Binder design against a BON domain-containing protein

The target is a BON domain-containing protein from Armatimonadota bacterium.

Target sequence: MVGGTAMAAEDKEIMRLVHREFAKRPIEASRLAVYASRGVVYLHGQISILRGHDINLKEELETVITILKQRTGIRDVINQVTLR

Starting minibinder sequence: SIDYDRIIIIIFNTAYEILAERGQSLKNFPIVVEVAHKSVEAGFNKTEIKNAVTEVAEKHGIERDKSFTKILKKIVIKVIKKVKKELEEEE

Computed backbone of the complex, before any changes:
């Protein structure tokens, strides 16, 4: 029965993984929107470089997406994030 | 008919835009998406939307925050209306 909630335990774990991957980096992500369902990760909102750091934000985001796509259980990442 | 991933992205994008438009914190963003998805599965009637909001609010321990619960119901209703409109336009 697929009722109750739209979110399976695996999807909750995937969302935790996504937040952890961003937290490993000097990225401001308080305006990042994350959802996961049936192995697809959905990203929207905004990220920026934490103050006092100098990184290539576009390349860091691409790295996170690549890492996520390599994980067992993630079949796609839909990226709609705006870089600020 | 429209596939699952497409329904989720419509819900996700619509919920994000409404929360951003209202200046709302994204703290509860997954809750909004969860309720909207449950309401889509239940067929979009107002009674089922209300029940879904109540059920998810209890699950997350926020049912006692009546101000937030009223806002959540309004947001979910707007999300569902937008989703219905977009589903009808994709025929």
């Amino acid at each position: 029965m697929v009722g109750g909630t739209a979110m399976a335990a695996e999807d909750k774990e995937i969302m935790r993984l996504v937040h952890r991957e961003f937290a490993k980096r000097p990225i401001e992500a308080s305006r990042l929107a994350v959802y996961a369902s049936r192995g697809v990760v959905y990203l929207h909102g905004q990220i920026s470089i934490l103050r006092g750091h100098d990184i290539n934000l576009k390349e860091e985001l691409e790295t996170v997406i690549t890492i996520l796509k390599q994980r067992t259980g993630i079949r796609d990442v839909i990226n709609q994030v705006t870089l600020r | 008919s429209i596939d699952y991933d497409r329904i989720i992205i419509i819900i996700f994008n619509t919920a994000y835009e409404i929360l951003a438009e209202r200046g709302q914190s994204l703290k509860n963003f997954p809750i909004v998406v969860e309720v909207a998805h449950k309401s889509v599965e239940a067929g979009f009637n107002k009674t089922e939307i209300k029940n879904a909001v109540t059920e998810v609010a209890e699950k997350h321990g926020i049912e006692r925050d009546k101000s937030f619960t009223k806002i959540l119901k309004k947001i979910v209703i707007k999300v569902i209306k937008k989703v219905k409109k977009e589903l009808e336009e994709e025929e």

All structures and binding outcomes here are computed predictions, not measurements.

1. Relative to the starting binder, would V33T be expected to raise or lower binding? Prediction: lower it, by a large margin. V33, in the binder's second helix, rests against target Y35. With threonine there, the model cannot place the binder reliably. Threonine is about the size of valine but trades a methyl for a hydroxyl, which probably suits this aromatic contact poorly. The starting sequence remains the working design.

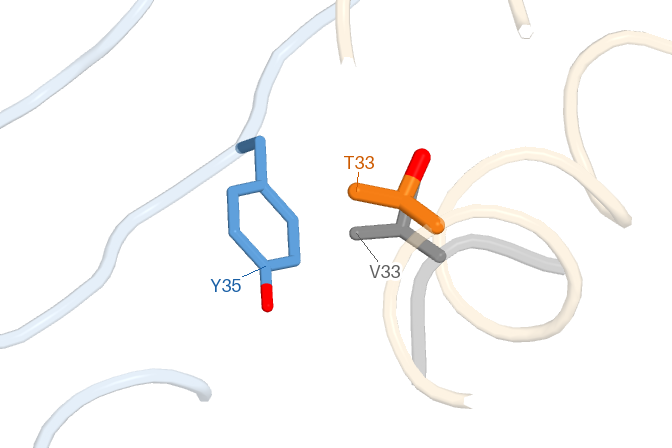
V33T beside target Y35, with the old side chain in gray, the new one in orange and target residues in blue. These views use one predicted model apiece and draw its polar contacts as dashes; the text counts only contacts that most of the models share.

2. How would Y4H alter the binder's engagement with the target? Prediction: it strengthens engagement. In the first helix, Y4 hydrogen-bonds to target S37 and lies against S37 and R38. Histidine keeps the hydrogen bond and the R38 contact, while binder F29 gains contact with target V34. The smaller polar ring may let the binder settle more comfortably. Y4H enters the working design.

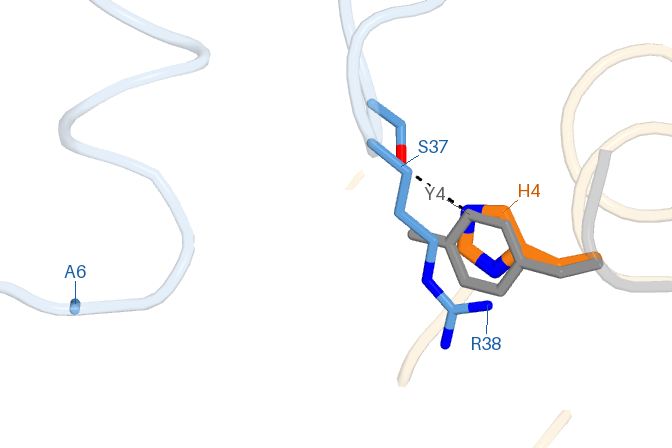
Y4H with target A6, S37 and R38.

3. Say we put I9N into the binder: gain, loss, or no real change in binding? Prediction: a large loss. I9, in the first helix, sits against target Y42, whereas asparagine only grazes target Y42, I78 and Q80. A polar amide is likely a poor substitute for branched hydrocarbon beside this ring. I9 stays.

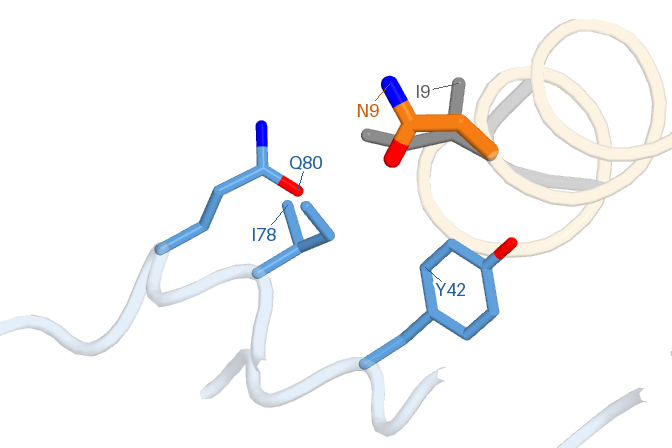
I9N with target Y42, I78 and Q80.

4. Is Y16S bad news for binding? Prediction: yes, very bad news. Y16 reaches from the binder's first helix across target A33, H44 and G45. The serine variant yields no dependable model of the complex. Alanine and glycine leave room for a partner's ring to lie close, and serine is presumably too short to cover that surface. Y16 stays.

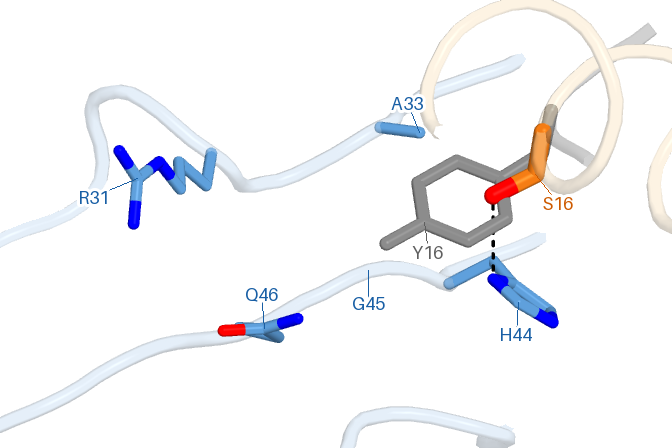
Y16S with target R31, A33, H44, G45 and Q46.

5. Does N13Y/Y16W/Q24E outperform the working design in binding? Prediction: no, it falls far short, and its placement on the target is uncertain. In the working design, binder N13 hydrogen-bonds to target Q80, Y16 covers the patch around target H44, and loop residue Q24 makes a backbone hydrogen bond with target R31. The bulkier rings may crowd the first helix, but no single change can be blamed. All three are dropped.

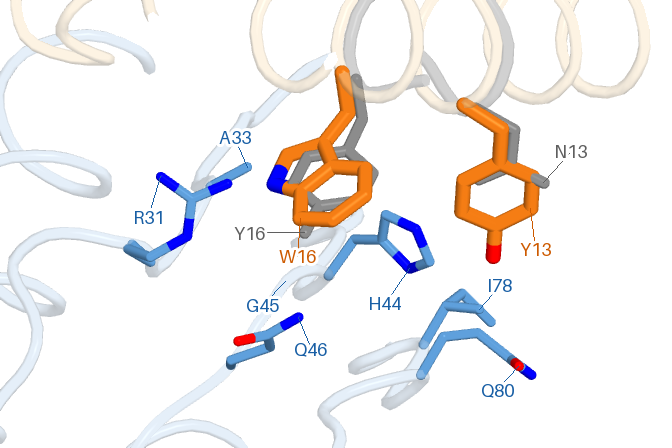
Y16W and N13Y with target residues including A33, H44, G45 and Q80.

6. Would Q24D/F29W/H60R be expected to raise or lower binding? Prediction: lower it sharply, with no trustworthy arrangement of the two chains. Binder Q24 has the backbone link to target R31, F29 in the second helix meets target A33 and V34, and H60 in the third has no lasting contact. Tryptophan might be too large for the space F29 fills, though the other changes could contribute. None is kept.

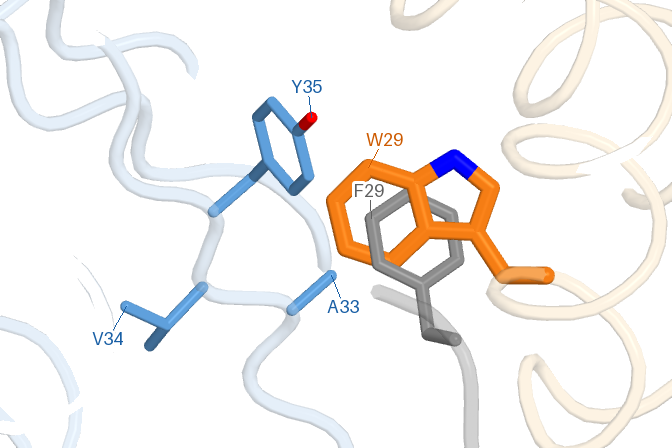
F29W with target A33, V34 and Y35.

7. What would P30A/K59D/I80V do to engagement with the target? Prediction: it strengthens engagement. In the binder's second helix, alanine at 30 keeps proline's contacts with target M15 and Y35. K59, in the third helix, sits near the similarly charged target K12, and aspartate removes that pairing without forming a steady contact of its own. Position 80, in the fourth helix, has no regular contact as either residue. Relief of repulsion is plausible, but the changes are not tested separately. All three join Y4H in the working design.

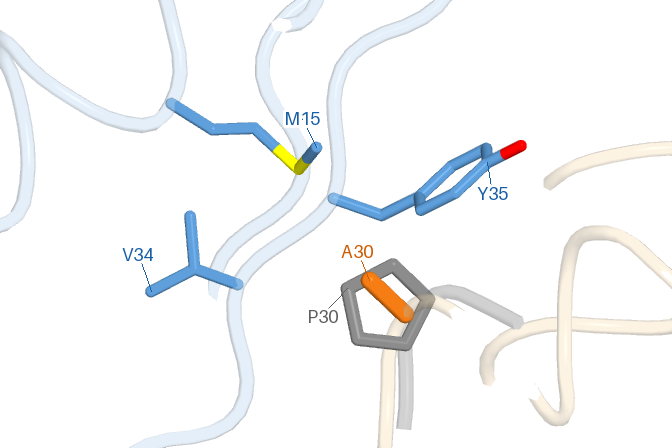
P30A with target M15, V34 and Y35.

8. Suppose we introduce E34K: gain, loss, or no real change in binding? Prediction: a large loss. E34, in the binder's second helix, only brushes target Y35, while lysine lies against target T5, M7 and Y35. Elsewhere, binder H4 shifts its hydrogen bond from target S37 to R38, I8 loses target S37, and F12 loses target V34. The new contacts seem to come at the cost of the first helix's fit. E34 stays.

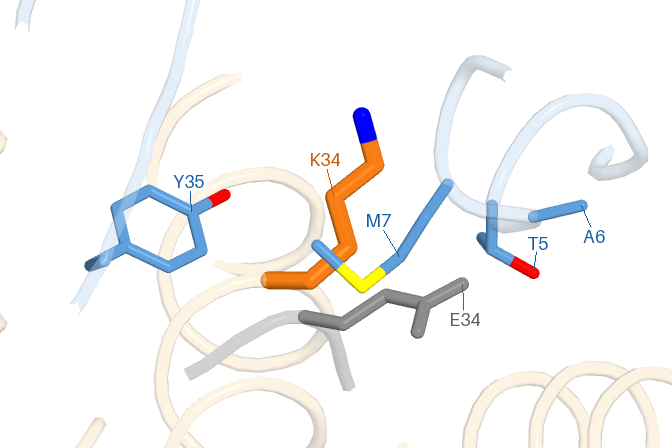
E34K with target T5, A6, M7 and Y35.

9. Would N13T/Y16V/S67R be bad news for binding? Prediction: yes, decidedly, and the model finds no convincing way to dock the variant. The changes replace the binder's amide that bonds to target Q80 and its ring over target A33, H44 and G45. S67, in the fourth helix, has no steady contact to lose. The shorter side chains at 13 and 16 are the likelier causes, though neither is isolated. The working design stands.

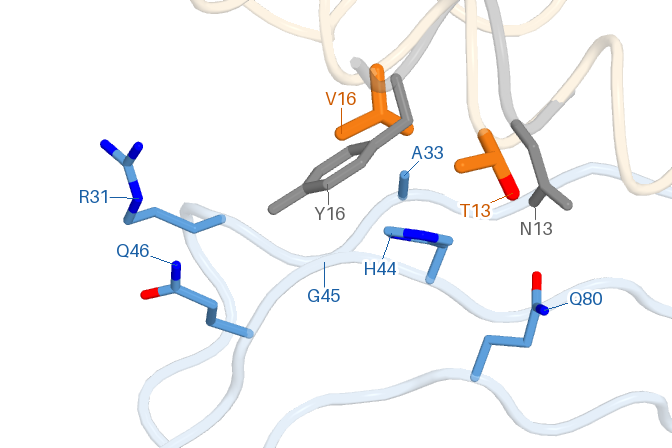
Y16V and N13T with target residues including A33, H44, G45 and Q80.

10. Is it fair to say that Y16V/E17Y/F44W binds better than the working design? Prediction: no, it does much worse, with no reliable bound structure. Of these binder residues, only Y16 holds the target steadily; its neighbor E17 and loop residue F44 do not. Losing the ring at 16 is the natural suspect, although the other changes could matter too. The set is discarded.

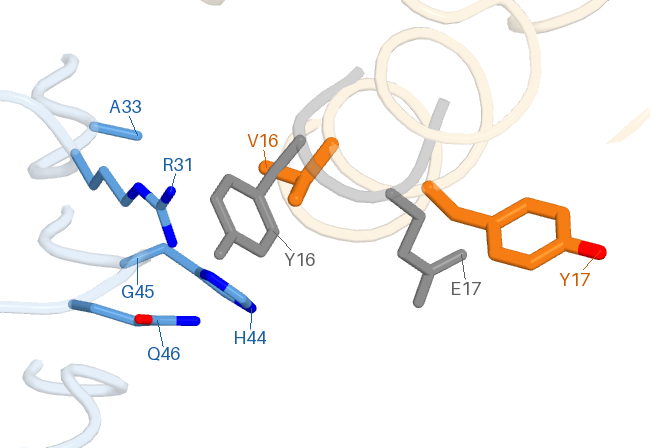
Y16V and E17Y with target R31, A33, H44, G45 and Q46.

11. Should R22Y/E34K/N51K raise or lower binding? Prediction: lower it greatly. Binder positions 22 and 51, in the first and third helices, make no sustained contact before or after. K34 and A30 now meet target M7, but the H4 hydrogen bond to target S37 disappears, along with the contacts of I8 with target S37 and F12 with target V34. E34K alone causes the same losses, so it may well suffice here. Nothing carries forward.

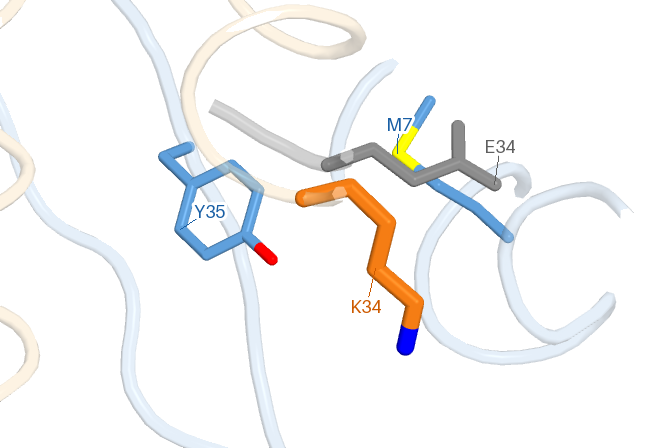
E34K with target M7 and Y35.

12. How would I9N/E34K/K74E affect engagement? Prediction: it weakens engagement greatly. This time binder N9 still rests on target Y42, K34 only skims target Y35, and position 74 in the fourth helix remains without a stable contact. Binder D5 gains a backbone hydrogen bond with target Y42, while Q24 loses its own with target R31. These modest shifts hardly explain the drop, but I9N and E34K each fare poorly alone. The working design is unchanged.

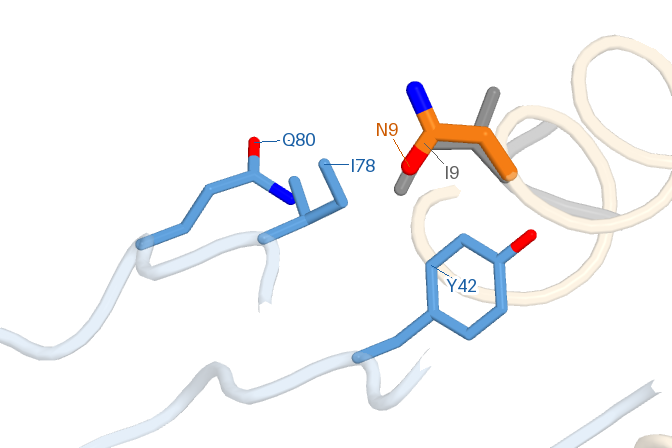
I9N with target Y42, I78 and Q80.

13. Say we make Y16A: gain, loss, or no real change in binding? Prediction: a large loss. Where tyrosine spans target A33, H44 and G45, alanine scarcely reaches H44. Binder F12 loses target V34, and Q24 and L26 both let go of target R31. A new hydrogen bond from binder H37 to target Y35 does not compensate. The ring appears to support the neighboring loop's contacts as well as making its own. Y16 stays.

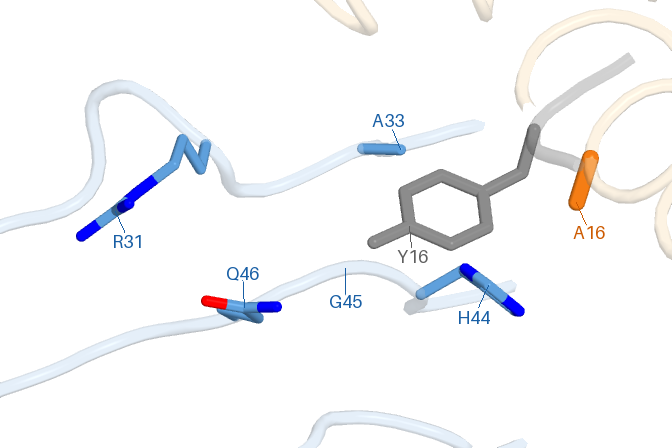
Y16A with target R31, A33, H44, G45 and Q46.

14. Is V33T bad news for binding when made in the current working design? Prediction: yes, again by a wide margin. Here threonine does lie against target Y35, and binder H37 gains a hydrogen bond to that tyrosine. However, binder H4 loses its bond to target S37, I8 leaves S37, and F12 leaves target V34. Both tests suggest that this site needs a nonpolar surface as well as the right size. V33 stays.

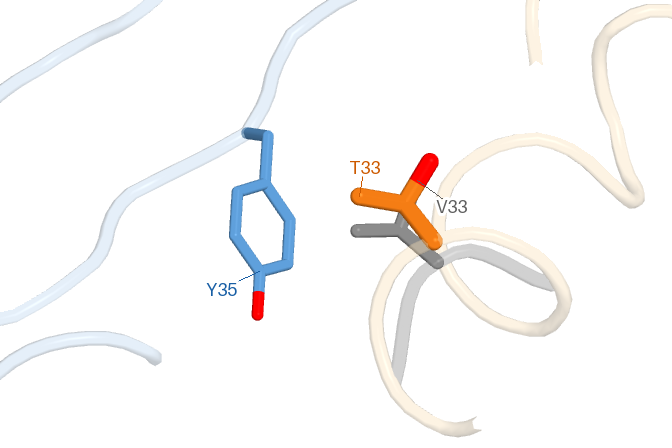
V33T beside target Y35.

15. Does A20Q outperform the working design in binding? Prediction: no, it underperforms, though less severely than the previous design. Position 20, late in the binder's first helix, makes only glancing contact with target R31 as either residue. The backbone hydrogen bond between binder Q24 and R31 is lost, so the longer side chain may nudge the loop aside. A20 stays.

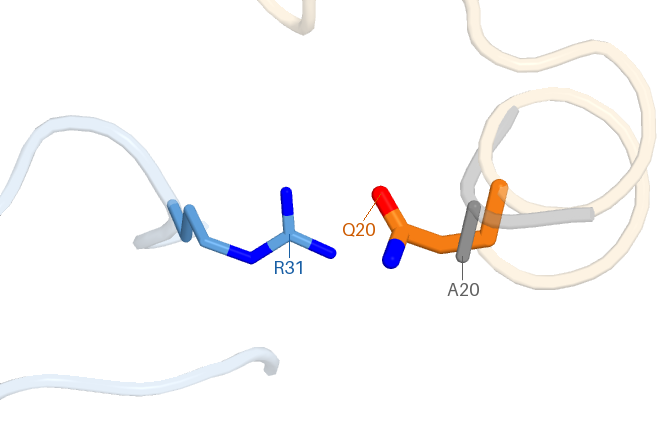
A20Q beside target R31.

16. Would L26D be expected to raise or lower binding? Prediction: lower it steeply. L26, in the loop after the binder's first helix, nestles against target R31 and A33. Aspartate forms no salt bridge with that arginine and only brushes target A29, S30 and L32. Binder Q24 loses its bond with target R31, I8 loses target S37, and F29 loses target V34. Leucine's nonpolar bulk seems to matter more here than an opposite charge. L26 stays.

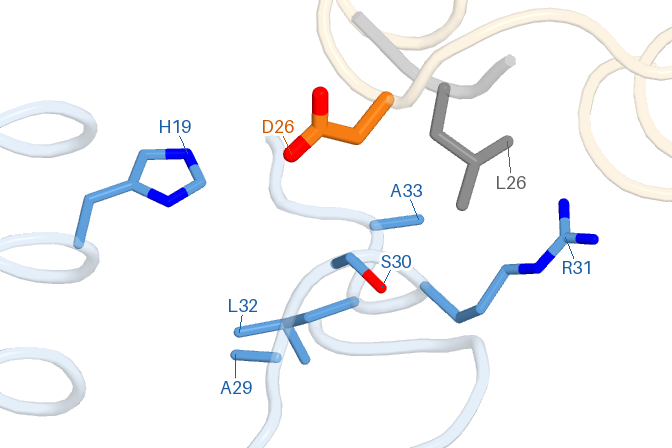
L26D with target H19, A29, S30, R31, L32 and A33.

17. How would E34V alter engagement with the target? Prediction: it weakens engagement greatly. Like glutamate, valine touches target Y35 only lightly, and it also grazes target T5 and M7. The first helix suffers as with E34K alone: binder H4 and I8 lose target S37, and F12 loses target V34. Since lysine and valine both fare poorly, glutamate's charge may help position the binder, though its faint direct contact does not show how. E34 stays.

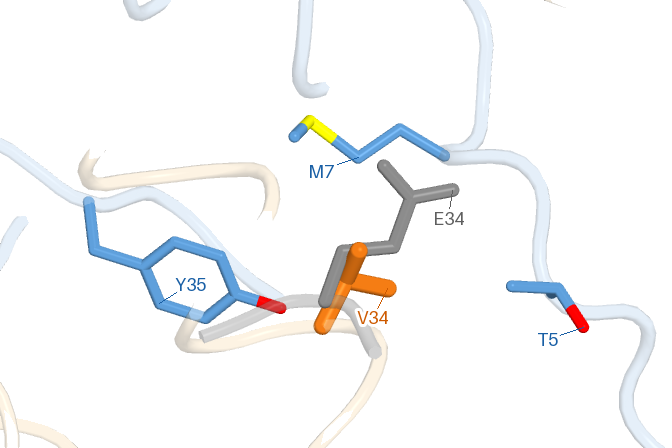
E34V with target T5, M7 and Y35.

18. Suppose we introduce N13H/Q24T/S25E: gain, loss, or no real change in binding? Prediction: a large loss. Binder H13 hydrogen-bonds to target H44 instead of Q80, and loop positions 24 and 25 lose their hold on target R31. Binder D5 trades its salt bridge with target R75 for a hydrogen bond to Y42, and H4 switches its bond from target S37 to R38. Binder I9 gains target I78, while I8 loses target S37. The first helix seems to be reseated unfavorably, with no single change identifiable as the cause. None is kept.

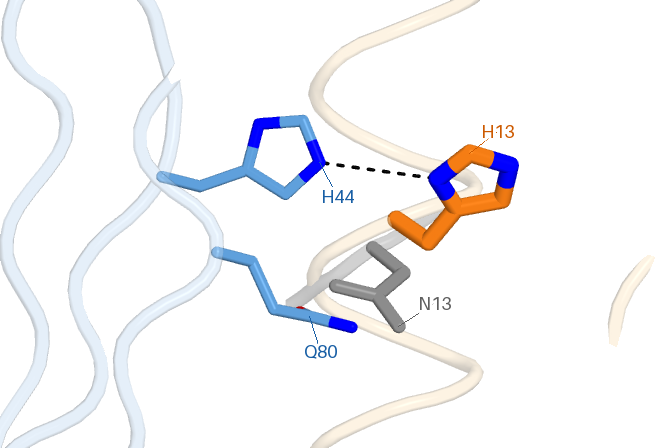
N13H with target H44 and Q80.

The best design overall is Y4H/P30A/K59D/I80V. It is predicted to bind far better than the starting binder, and its interface is modelled with confidence.

Final sequence: SIDHDRIIIIIFNTAYEILAERGQSLKNFAIVVEVAHKSVEAGFNKTEIKNAVTEVAEDHGIERDKSFTKILKKIVIKVVKKVKKELEEEE

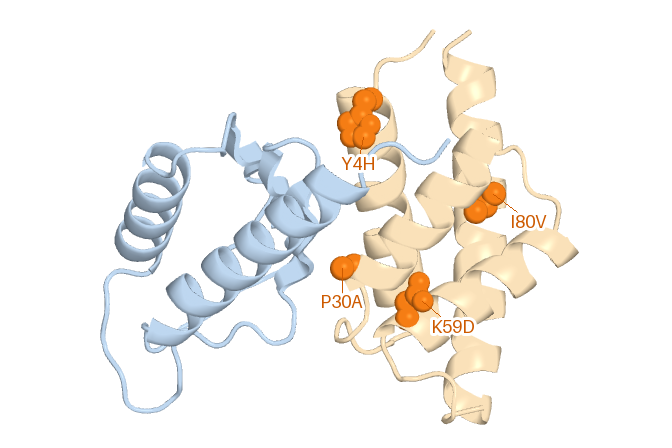
The final complex, with the target in pale blue, the binder in pale orange and side chains that differ from the start as orange spheres.

The predictions favor a binder that lays nonpolar and aromatic side chains across the target's strands. Binder I8, I9 and F12 surround target Y42, with I8 and F12 also meeting Y35, and Y16 covers target A33, H44 and G45. L26, F29, A30 and V33 extend this surface over target R31, A33, V34, Y35 and M15. Single changes support isoleucine at 9, tyrosine at 16, leucine at 26 and valine at 33; I8 and F12 are never varied.

Around that core, the favored design has polar links from binder H4 to target S37, D5 to R75 and N13 to Q80, plus the backbone bond from Q24 to R31. Histidine is preferred to tyrosine at 4, alanine to glutamine at 20, and glutamate to lysine or valine at 34. Avoiding positive charge near target K12 may also help, although that evidence comes from a combined change.

The predictions argue against shrinking Y16, putting polar side chains at 9, 26 or 33, and adding contacts at the edge that cost the first helix its hold on target S37 and V34.